# Nanobody variants against an actinomycete AraC-like protein

The target was an AraC-like DNA-binding protein from Actinomycetes, possibly a single domain of it.

Target sequence: MHEDPARRWTVAALAAEAGMSRAAFAARFTGLVGEPPLTYLTGWRMALGADLLRDTDMTVAAVARTVGYEDPFAFSVAFKRARGVSPSGWRRVR

Starting nanobody (VHH), numbered sequentially along the chain: QVQLVESGGGLVQAGGSLKVSCAASGRLFSYLAMAWFRQAPGKEREFVSGINAFGITKYADSVKGRFTISRDNTKNTVSLQMDSLKPEDTAVYYCAAAFRPFGDYNSASAYDYWGQGTQVTVSS

Predicted complex (target, then binder):
């Protein structure tokens, strides 16, 4: 079973799809968005993950895949670092 | 889980205009990249137009200049205004969505959520 390419978002891959060098893509993105691509992507993944955990009954693994992590454990570590609690803990807090 | 519902299809004469719309469920609309694909009988589904979460748009060459994609975050809708319609635009139009910040919008495999489609028929 091959993995869905949409879940492997890297700055290099996105630059290649845009037909740009990594540096050119990053500069253009930062100019349009106001922050570097990797910084933005990390924040976006954590914000969406937090919202999915509370707004849906998706499993932690499904949330991880949706925000672009292949490994649910890697997602959980990153989420706890960003939010101070595990994904499961975040879901329980009102 | 995102549910998508298309509306606005119908029959129109060549040269006419039609607007199709797609309503998305839930509070997470602002995180979605959205696209329109179409499929004519006996053909493969093809990309028509896309709009990412930031409002950046793309168009297939065959519709550029005639079609306009837009999104309304207050109504959780994406719309495709289709002007100067041609018989070859006749197809079922499908709304598609994925949680993506940016990236390739042209491939059907990039989208996780799909509507049931709305028929657009352009008569000569």
């Amino acid at each position: 079973m091959h993995e869905d390419p949409a879940r492997r978002w890297t700055v290099a891959a996105l630059a290649a799809e845009a037909g740009m060098s990594r540096a050119a893509f990053a500069a253009r993105f930062t100019g349009l968005v106001g922050e570097p691509p990797l910084t933005y992507l990390t924040g976006w993944r954590m914000a969406l993950g937090a919202d999915l955990l509370r707004d849906t009954d998706m499993t932690v693994a499904a949330v991880a895949r949706t925000v672009g992590y292949e490994d649910p454990f890697a997602f959980s570590v990153a989420f706890k670092r960003a939010r101070g609690v595990s994904p499961s803990g975040w879901r329980r807090v009102r | 889980q995102v549910q998508l519902v298309e509306s606005g299809g119908g029959l129109v004469q060549a040269g006419g205009s039609l607007k199709v719309s797609c309503a998305a469920s839930g509070r997470l609309f602002s995180y979605l990249a959205m696209a329109w694909f179409r499929q004519a009988p006996g053909k493969e589904r093809e990309f028509v137009s896309g709009i990412n979460a930031f409002g950046i748009t793309k168009y297939a060459d065959s519709v550029k200049g005639r079609f306009t994609i837009s999104r309304d975050n207050t109504k959780n809708t994406v719309s495709l205004q289709m002007d100067s319609l041609k018989p070859e635009d006749t197809a079922v139009y499908y709304c598609a969505a994925a949680f993506r910040p940016f990236g390739d919008y042209n491939s059907a495999s990039a989208y996780d959520y799909w509507g049931q489609g709305t028929q657009v028929t352009v008569s000569s």

All structures here were computed, and every judgement of binding is a prediction rather than a measurement.

## 1. F54L

F54L, in the nanobody's CDR2, gave a better predicted binder than the starting design. The phenylalanine had rested against target Y40 alone, whereas leucine kept Y40 and also reached F29 and V33, a hydrophobic patch on the target's helices. A flexible, branched side chain probably fitted among these residues more easily than a flat ring. Elsewhere, binder F102 picked up target F25, and binder F99 let go of target L52. This variant became the running best.

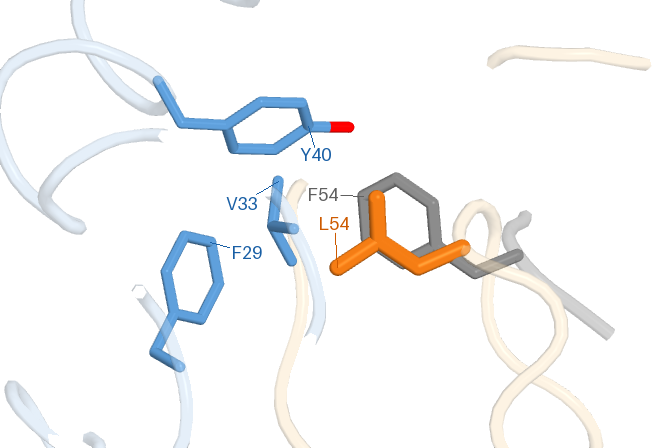
F54L beside target F29, V33 and Y40, with the old side chain in gray, the new one in orange and target residues in blue. These views use one predicted model apiece and draw its polar contacts as dashes; the discussion ignores those that don't recur across predictions.

## 2. Y31N + P101Y

With Y31N + P101Y, the nanobody ranked far lower than the running best, and neither mutation was kept. Binder Y31, in CDR1, had lain against target W44, A47, L48 and D51, hydrogen bonding to D51 and the backbone of A47. Binder P101, in CDR3, had nestled against target W9, L41 and W44.

The variant could not be placed reliably on the target, so there were no new contacts to read. Asparagine lacks tyrosine's reach and aromatic face, and tyrosine may be too bulky for the proline's site. Either change, or both, could have been responsible.

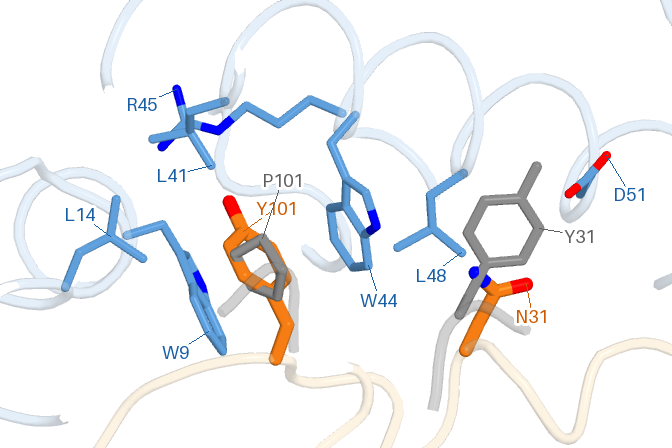
Y31N + P101Y, with target W9, L41, W44, L48 and D51 among the surrounding residues.

## 3. D104L

The CDR3 mutation D104L ranked higher and was carried forward. The aspartate had only grazed target E17, putting one negative charge near another. Leucine made no lasting contact with the target, so the likely benefit was relief of that repulsion. At the margins, the binder's framework residue Q1 gained a contact with target M58, and binder F102 lost the one with target F25.

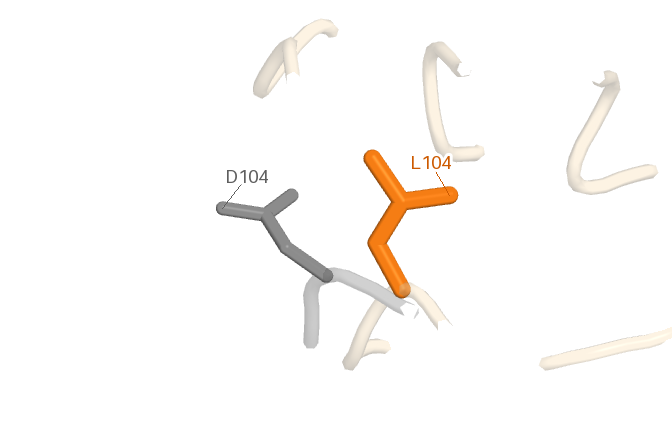
D104L, with no target residue near enough to be drawn.

## 4. P101D

P101D made a far poorer predicted binder and was dropped. Besides fitting against target W9, L41 and W44, the proline had made a backbone hydrogen bond to target Y40. In the variant the pose shifted, and the aspartate instead touched and hydrogen bonded to target T10, in a loop.

Binder F102 gained target W44, but binder L54 lost target F29, binder Q1 lost target M58, and a salt bridge between binder R27 and target D51 disappeared. A carboxylate is costly to bury among aromatic and aliphatic side chains, which may explain why it settled elsewhere.

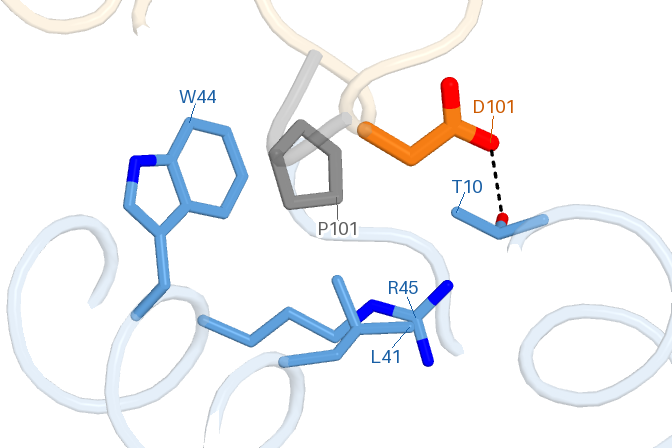
P101D near target T10, L41, W44 and R45, with the earlier binder laid onto the new pose.

## 5. F102W

A better predicted binder came from F102W, in CDR3, and it took over as the running best. The phenylalanine had already sat among target L14, F29, Y40 and L41. Tryptophan held all of these and extended to W9 and P37. The hydrophobic pocket apparently had room to spare, and the larger indole ring filled more of it without sacrificing the existing contacts.

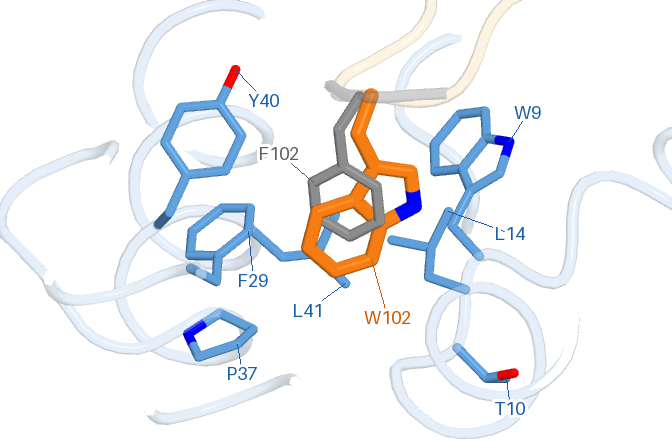
F102W among target W9, T10, L14, F29, P37, Y40 and L41.

## 6. F99L

F99L ranked far lower, leaving the running best unchanged. This CDR3 phenylalanine had leaned on target W44, L48 and T66, and with leucine in its place the prediction gave no trustworthy binding mode. The same substitution had helped at binder position 54, so hydrophobicity alone was a poor guide. Here the broad ring was probably needed to span the helical surface beside target W44, or to support the shape of CDR3.

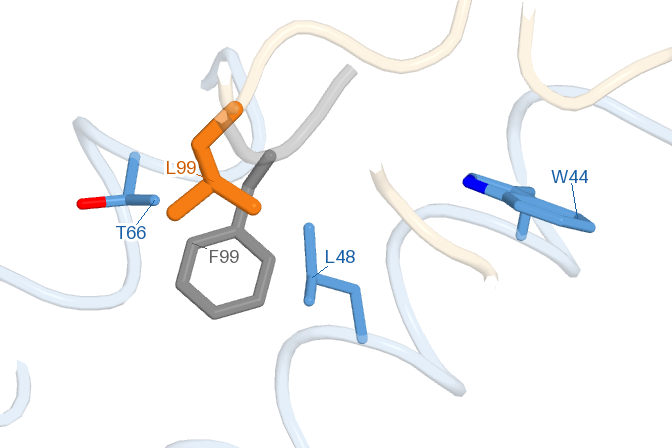
F99L next to target W44, L48 and T66.

## 7. I56G

I56G, in CDR2, left the ranking essentially where it was and was not adopted. Neither isoleucine nor glycine touched the target consistently, and the only gain was a contact between binder Q1 and target T56. This side chain seemed to contribute little to the modelled interface.

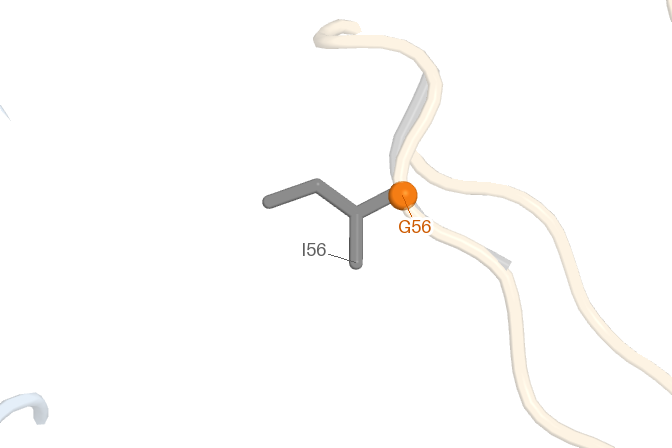
I56G, with no target residue within drawing range.

## 8. F99L + N106I

The CDR3 pair F99L + N106I was a much poorer predicted binder than the running best and was discarded. It again removed the ring that had met target W44, L48 and T66, and again no dependable pose emerged. Binder N106 had had no regular partner on the target. Since F99L alone had produced a similar fall, it was sufficient to explain this one, and all that could be said of N106I was that it did not rescue it.

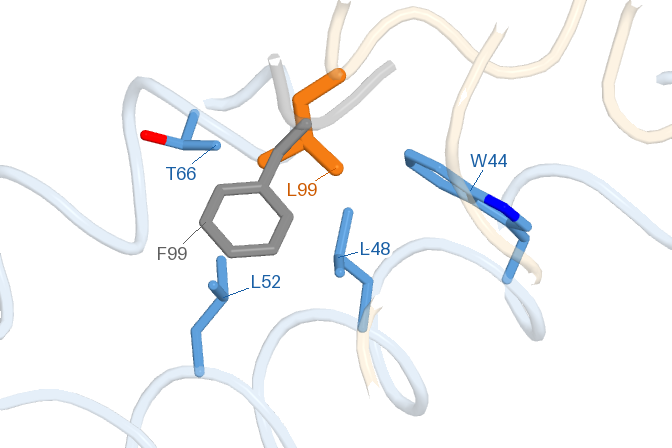
The F99L site of this variant, with target W44, L48, L52 and T66.

## 9. P101G

On its own, P101G ranked far lower, so the proline stayed. Glycine only brushed target W44, giving up the contacts with W9 and L41 and the backbone hydrogen bond to Y40. The nanobody moved, and binder L54 came away from target F29, V33 and Y40 altogether. Binder A53 and W102 now met target W44, and binder K58 formed a salt bridge with target E17, but these did not compensate.

Glycine brought neither charge nor bulk, so the burial of a charge could not be the whole explanation at this position. The inference that fitted both glycine and aspartate, and agreed with the tyrosine-containing pair, was that proline supplied a compact nonpolar ring while also restraining the CDR3 backbone.

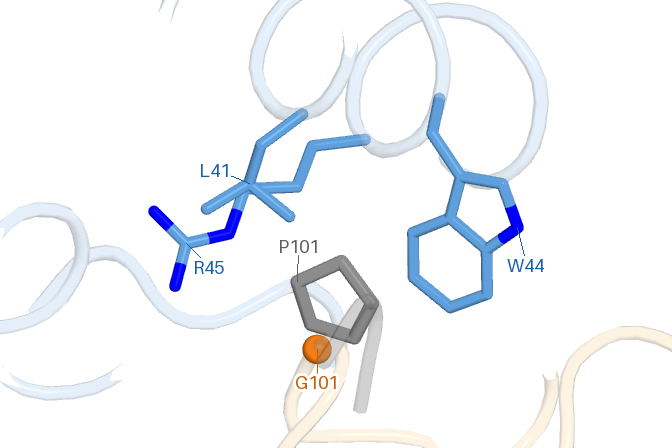
P101G near target L41, W44 and R45, with the earlier binder superimposed on the new pose.

## 10. I56G + S107D

Combining I56G with the CDR3 mutation S107D produced a far poorer predicted binder, which was set aside. Neither original residue had held a stable contact with the target, and the variant's placement was too uncertain to interpret. Because I56G alone had been neutral, suspicion fell on S107D or on the combination. The contacts offered no explanation, although an added negative charge might have disturbed CDR3 or been unwelcome near the target's acidic residues.

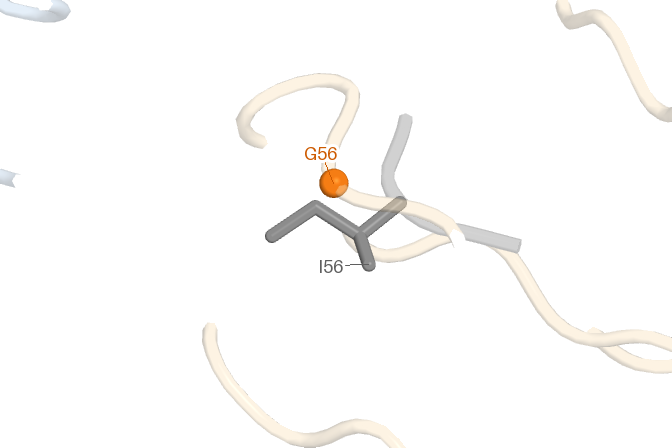
The I56G site of this variant, with no target residue close enough to show.

## 11. D112F

D112F, near the end of CDR3, ranked about level with the running best and was not retained. The aspartate had formed a salt bridge with target R7, while phenylalanine lay against target P5 instead. An ionic contact was thus traded for a nonpolar one near the target's N-terminus. Either the two were of similar value or neither mattered much.

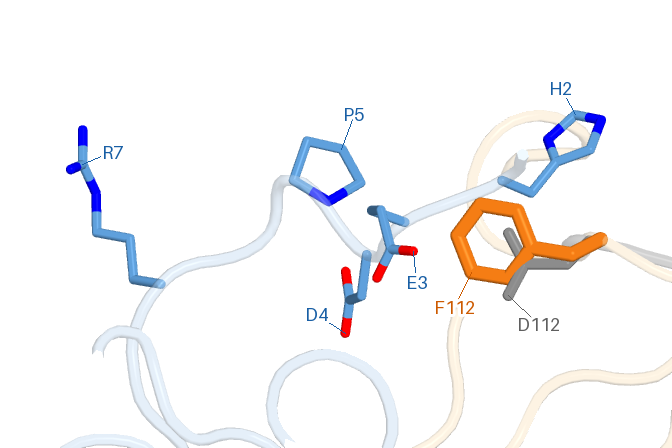
D112F alongside target H2, E3, D4, P5 and R7.

## 12. L54N

The variant carrying L54N ranked lower, and leucine was kept. Asparagine made a hydrogen bond to target Y40 but gave up leucine's nonpolar contacts with F29, V33 and Y40. The two side chains are similar in size and shape, which pointed to polarity as the problem: the hydrogen bond apparently did not repay the loss of hydrophobic contact.

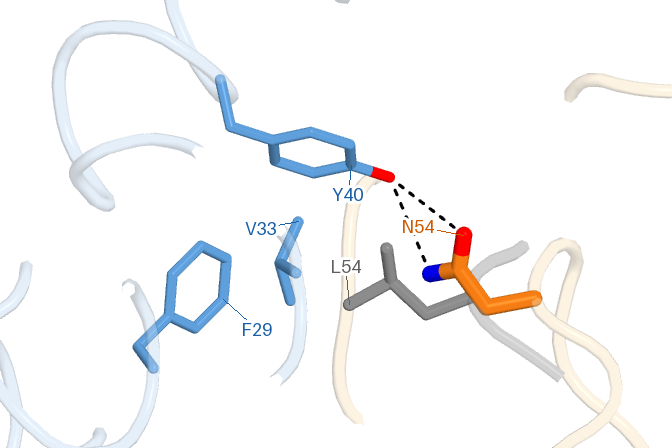
L54N facing target F29, V33 and Y40.

## 13. M34I + Y105K

M34I + Y105K yielded a better predicted binder, and both mutations entered the running best. Binder position 34, in CDR1, had no persistent target contact as either methionine or isoleucine. In CDR3, Y105 had likewise had none, but the lysine came into light contact with target E17.

A positive charge near that glutamate would be consistent with the earlier gain from removing binder D104. The contact was marginal, however, and M34I could have acted through the nanobody's own core. Neither mutation was tried alone, so the credit could not be divided.

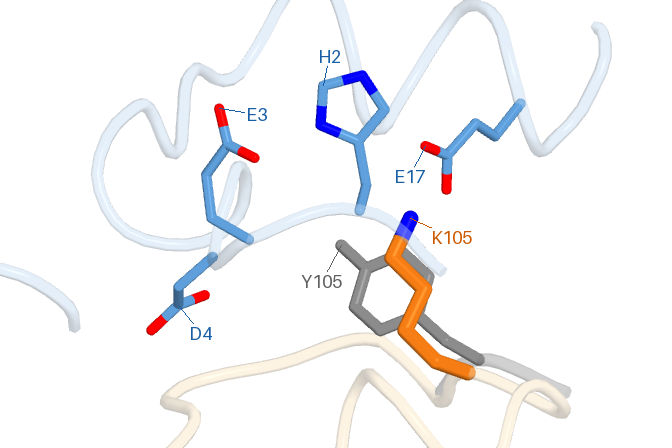
The Y105K site of this variant, with target H2, E3, D4 and E17.

## 14. Y31L + R100K

Y31L + R100K ranked far below the running best and went no further. Leucine could not reproduce the tyrosine's hydrogen bonds to target D51 and the A47 backbone, or offer an aromatic face to W44 and L48. Binder R100, in CDR3, had only skimmed target D4, A6, W9 and W44, and lysine preserved its charge.

No reliable complex was predicted. Losing Y31 looked the likelier cause, since both variants that replaced it fell sharply, but each also carried a second mutation.

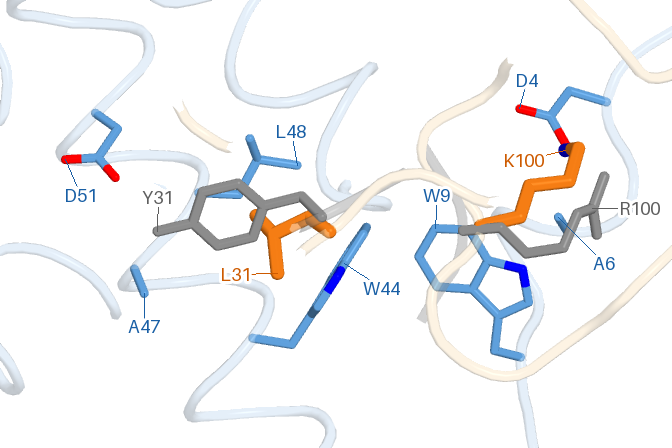
Y31L + R100K laid onto the earlier design's pose, near target D4, A6, W9, W44, A47, L48 and D51.

## 15. L54V

Shortening the side chain with L54V made a far poorer predicted binder, and it was rejected. Valine still touched target V33 and Y40 but no longer reached F29. Binder L28 also lost target D51, and binder W102 lost target W9 while gaining F25.

Of the residues tried at binder position 54, only leucine engaged target F29 in these comparisons, suggesting that length and shape mattered alongside nonpolar character. The local contacts did not explain why valine fell further than asparagine.

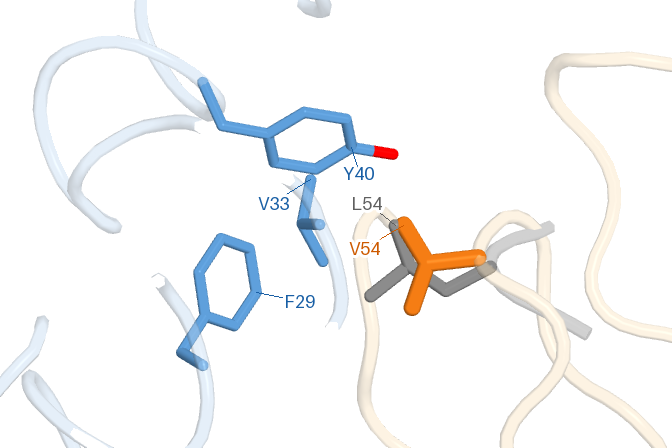
L54V opposite target F29, V33 and Y40.

## 16. R100F

R100F ranked lower than the running best and was not taken up. Phenylalanine kept the arginine's glancing contacts with target W9 and W44 but not those with D4 and A6, and binder Y31 lost its contact with target W44. The ring found no snug site of its own. Arginine's length and positive charge may have better suited this edge of the interface, near the acidic D4.

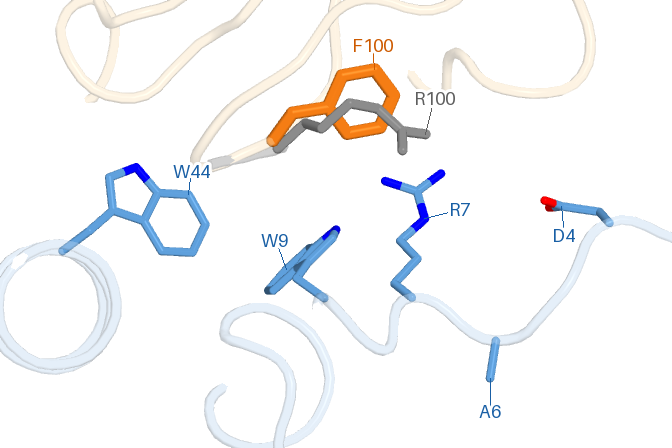
R100F with target D4, A6, R7, W9 and W44.

## What the target wants from a binder

The best design overall was variant 13, which carried M34I + F54L + F102W + D104L + Y105K. It was a far better predicted binder than the starting nanobody, and its interface was modelled with confidence.

Final sequence: QVQLVESGGGLVQAGGSLKVSCAASGRLFSYLAIAWFRQAPGKEREFVSGINALGITKYADSVKGRFTISRDNTKNTVSLQMDSLKPEDTAVYYCAAAFRPWGLKNSASAYDYWGQGTQVTVSS

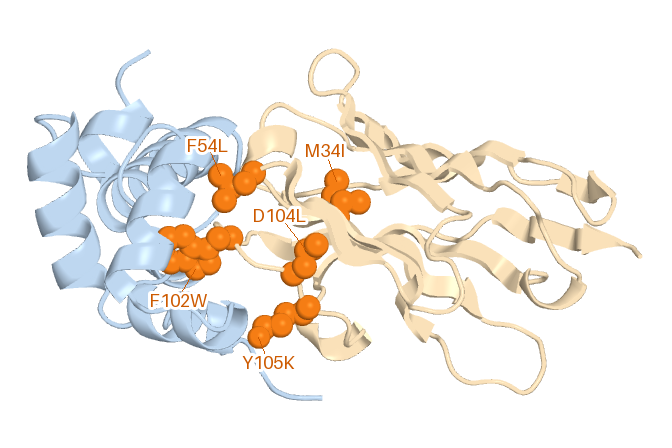
The whole final complex, with the target in pale blue, the binder in pale orange and the side chains that differ from the start as orange spheres.

The predictions favored close-fitting hydrophobic side chains across the target's helices, with CDR3 at the centre. There the binder did best with phenylalanine at 99 against target W44, L48 and T66, proline at 101 against W9, L41 and W44, and tryptophan at 102 in the pocket lined by W9, L14, F29, P37, Y40 and L41. In CDR2, leucine at 54 best matched target F29, V33 and Y40.

On the CDR1 side, binder Y31 combined aromatic contact with hydrogen bonds to target D51 and the A47 backbone, and appeared worth preserving, though it was never mutated alone. Binder L28 against target D51 and L52, the salt bridge from binder R27 to target D55, and binder Q1 against target M58 completed the interface but went untested.

Near target E17, the predictions favored removing negative charge and possibly adding positive charge. They disfavored replacing binder P101, shrinking F99 to leucine, putting a shorter or polar residue in place of L54, and exchanging R100 for phenylalanine, and they cast doubt on aspartate at 107. Binder positions 56 and 112 tolerated the single mutations tried, with no predicted gain.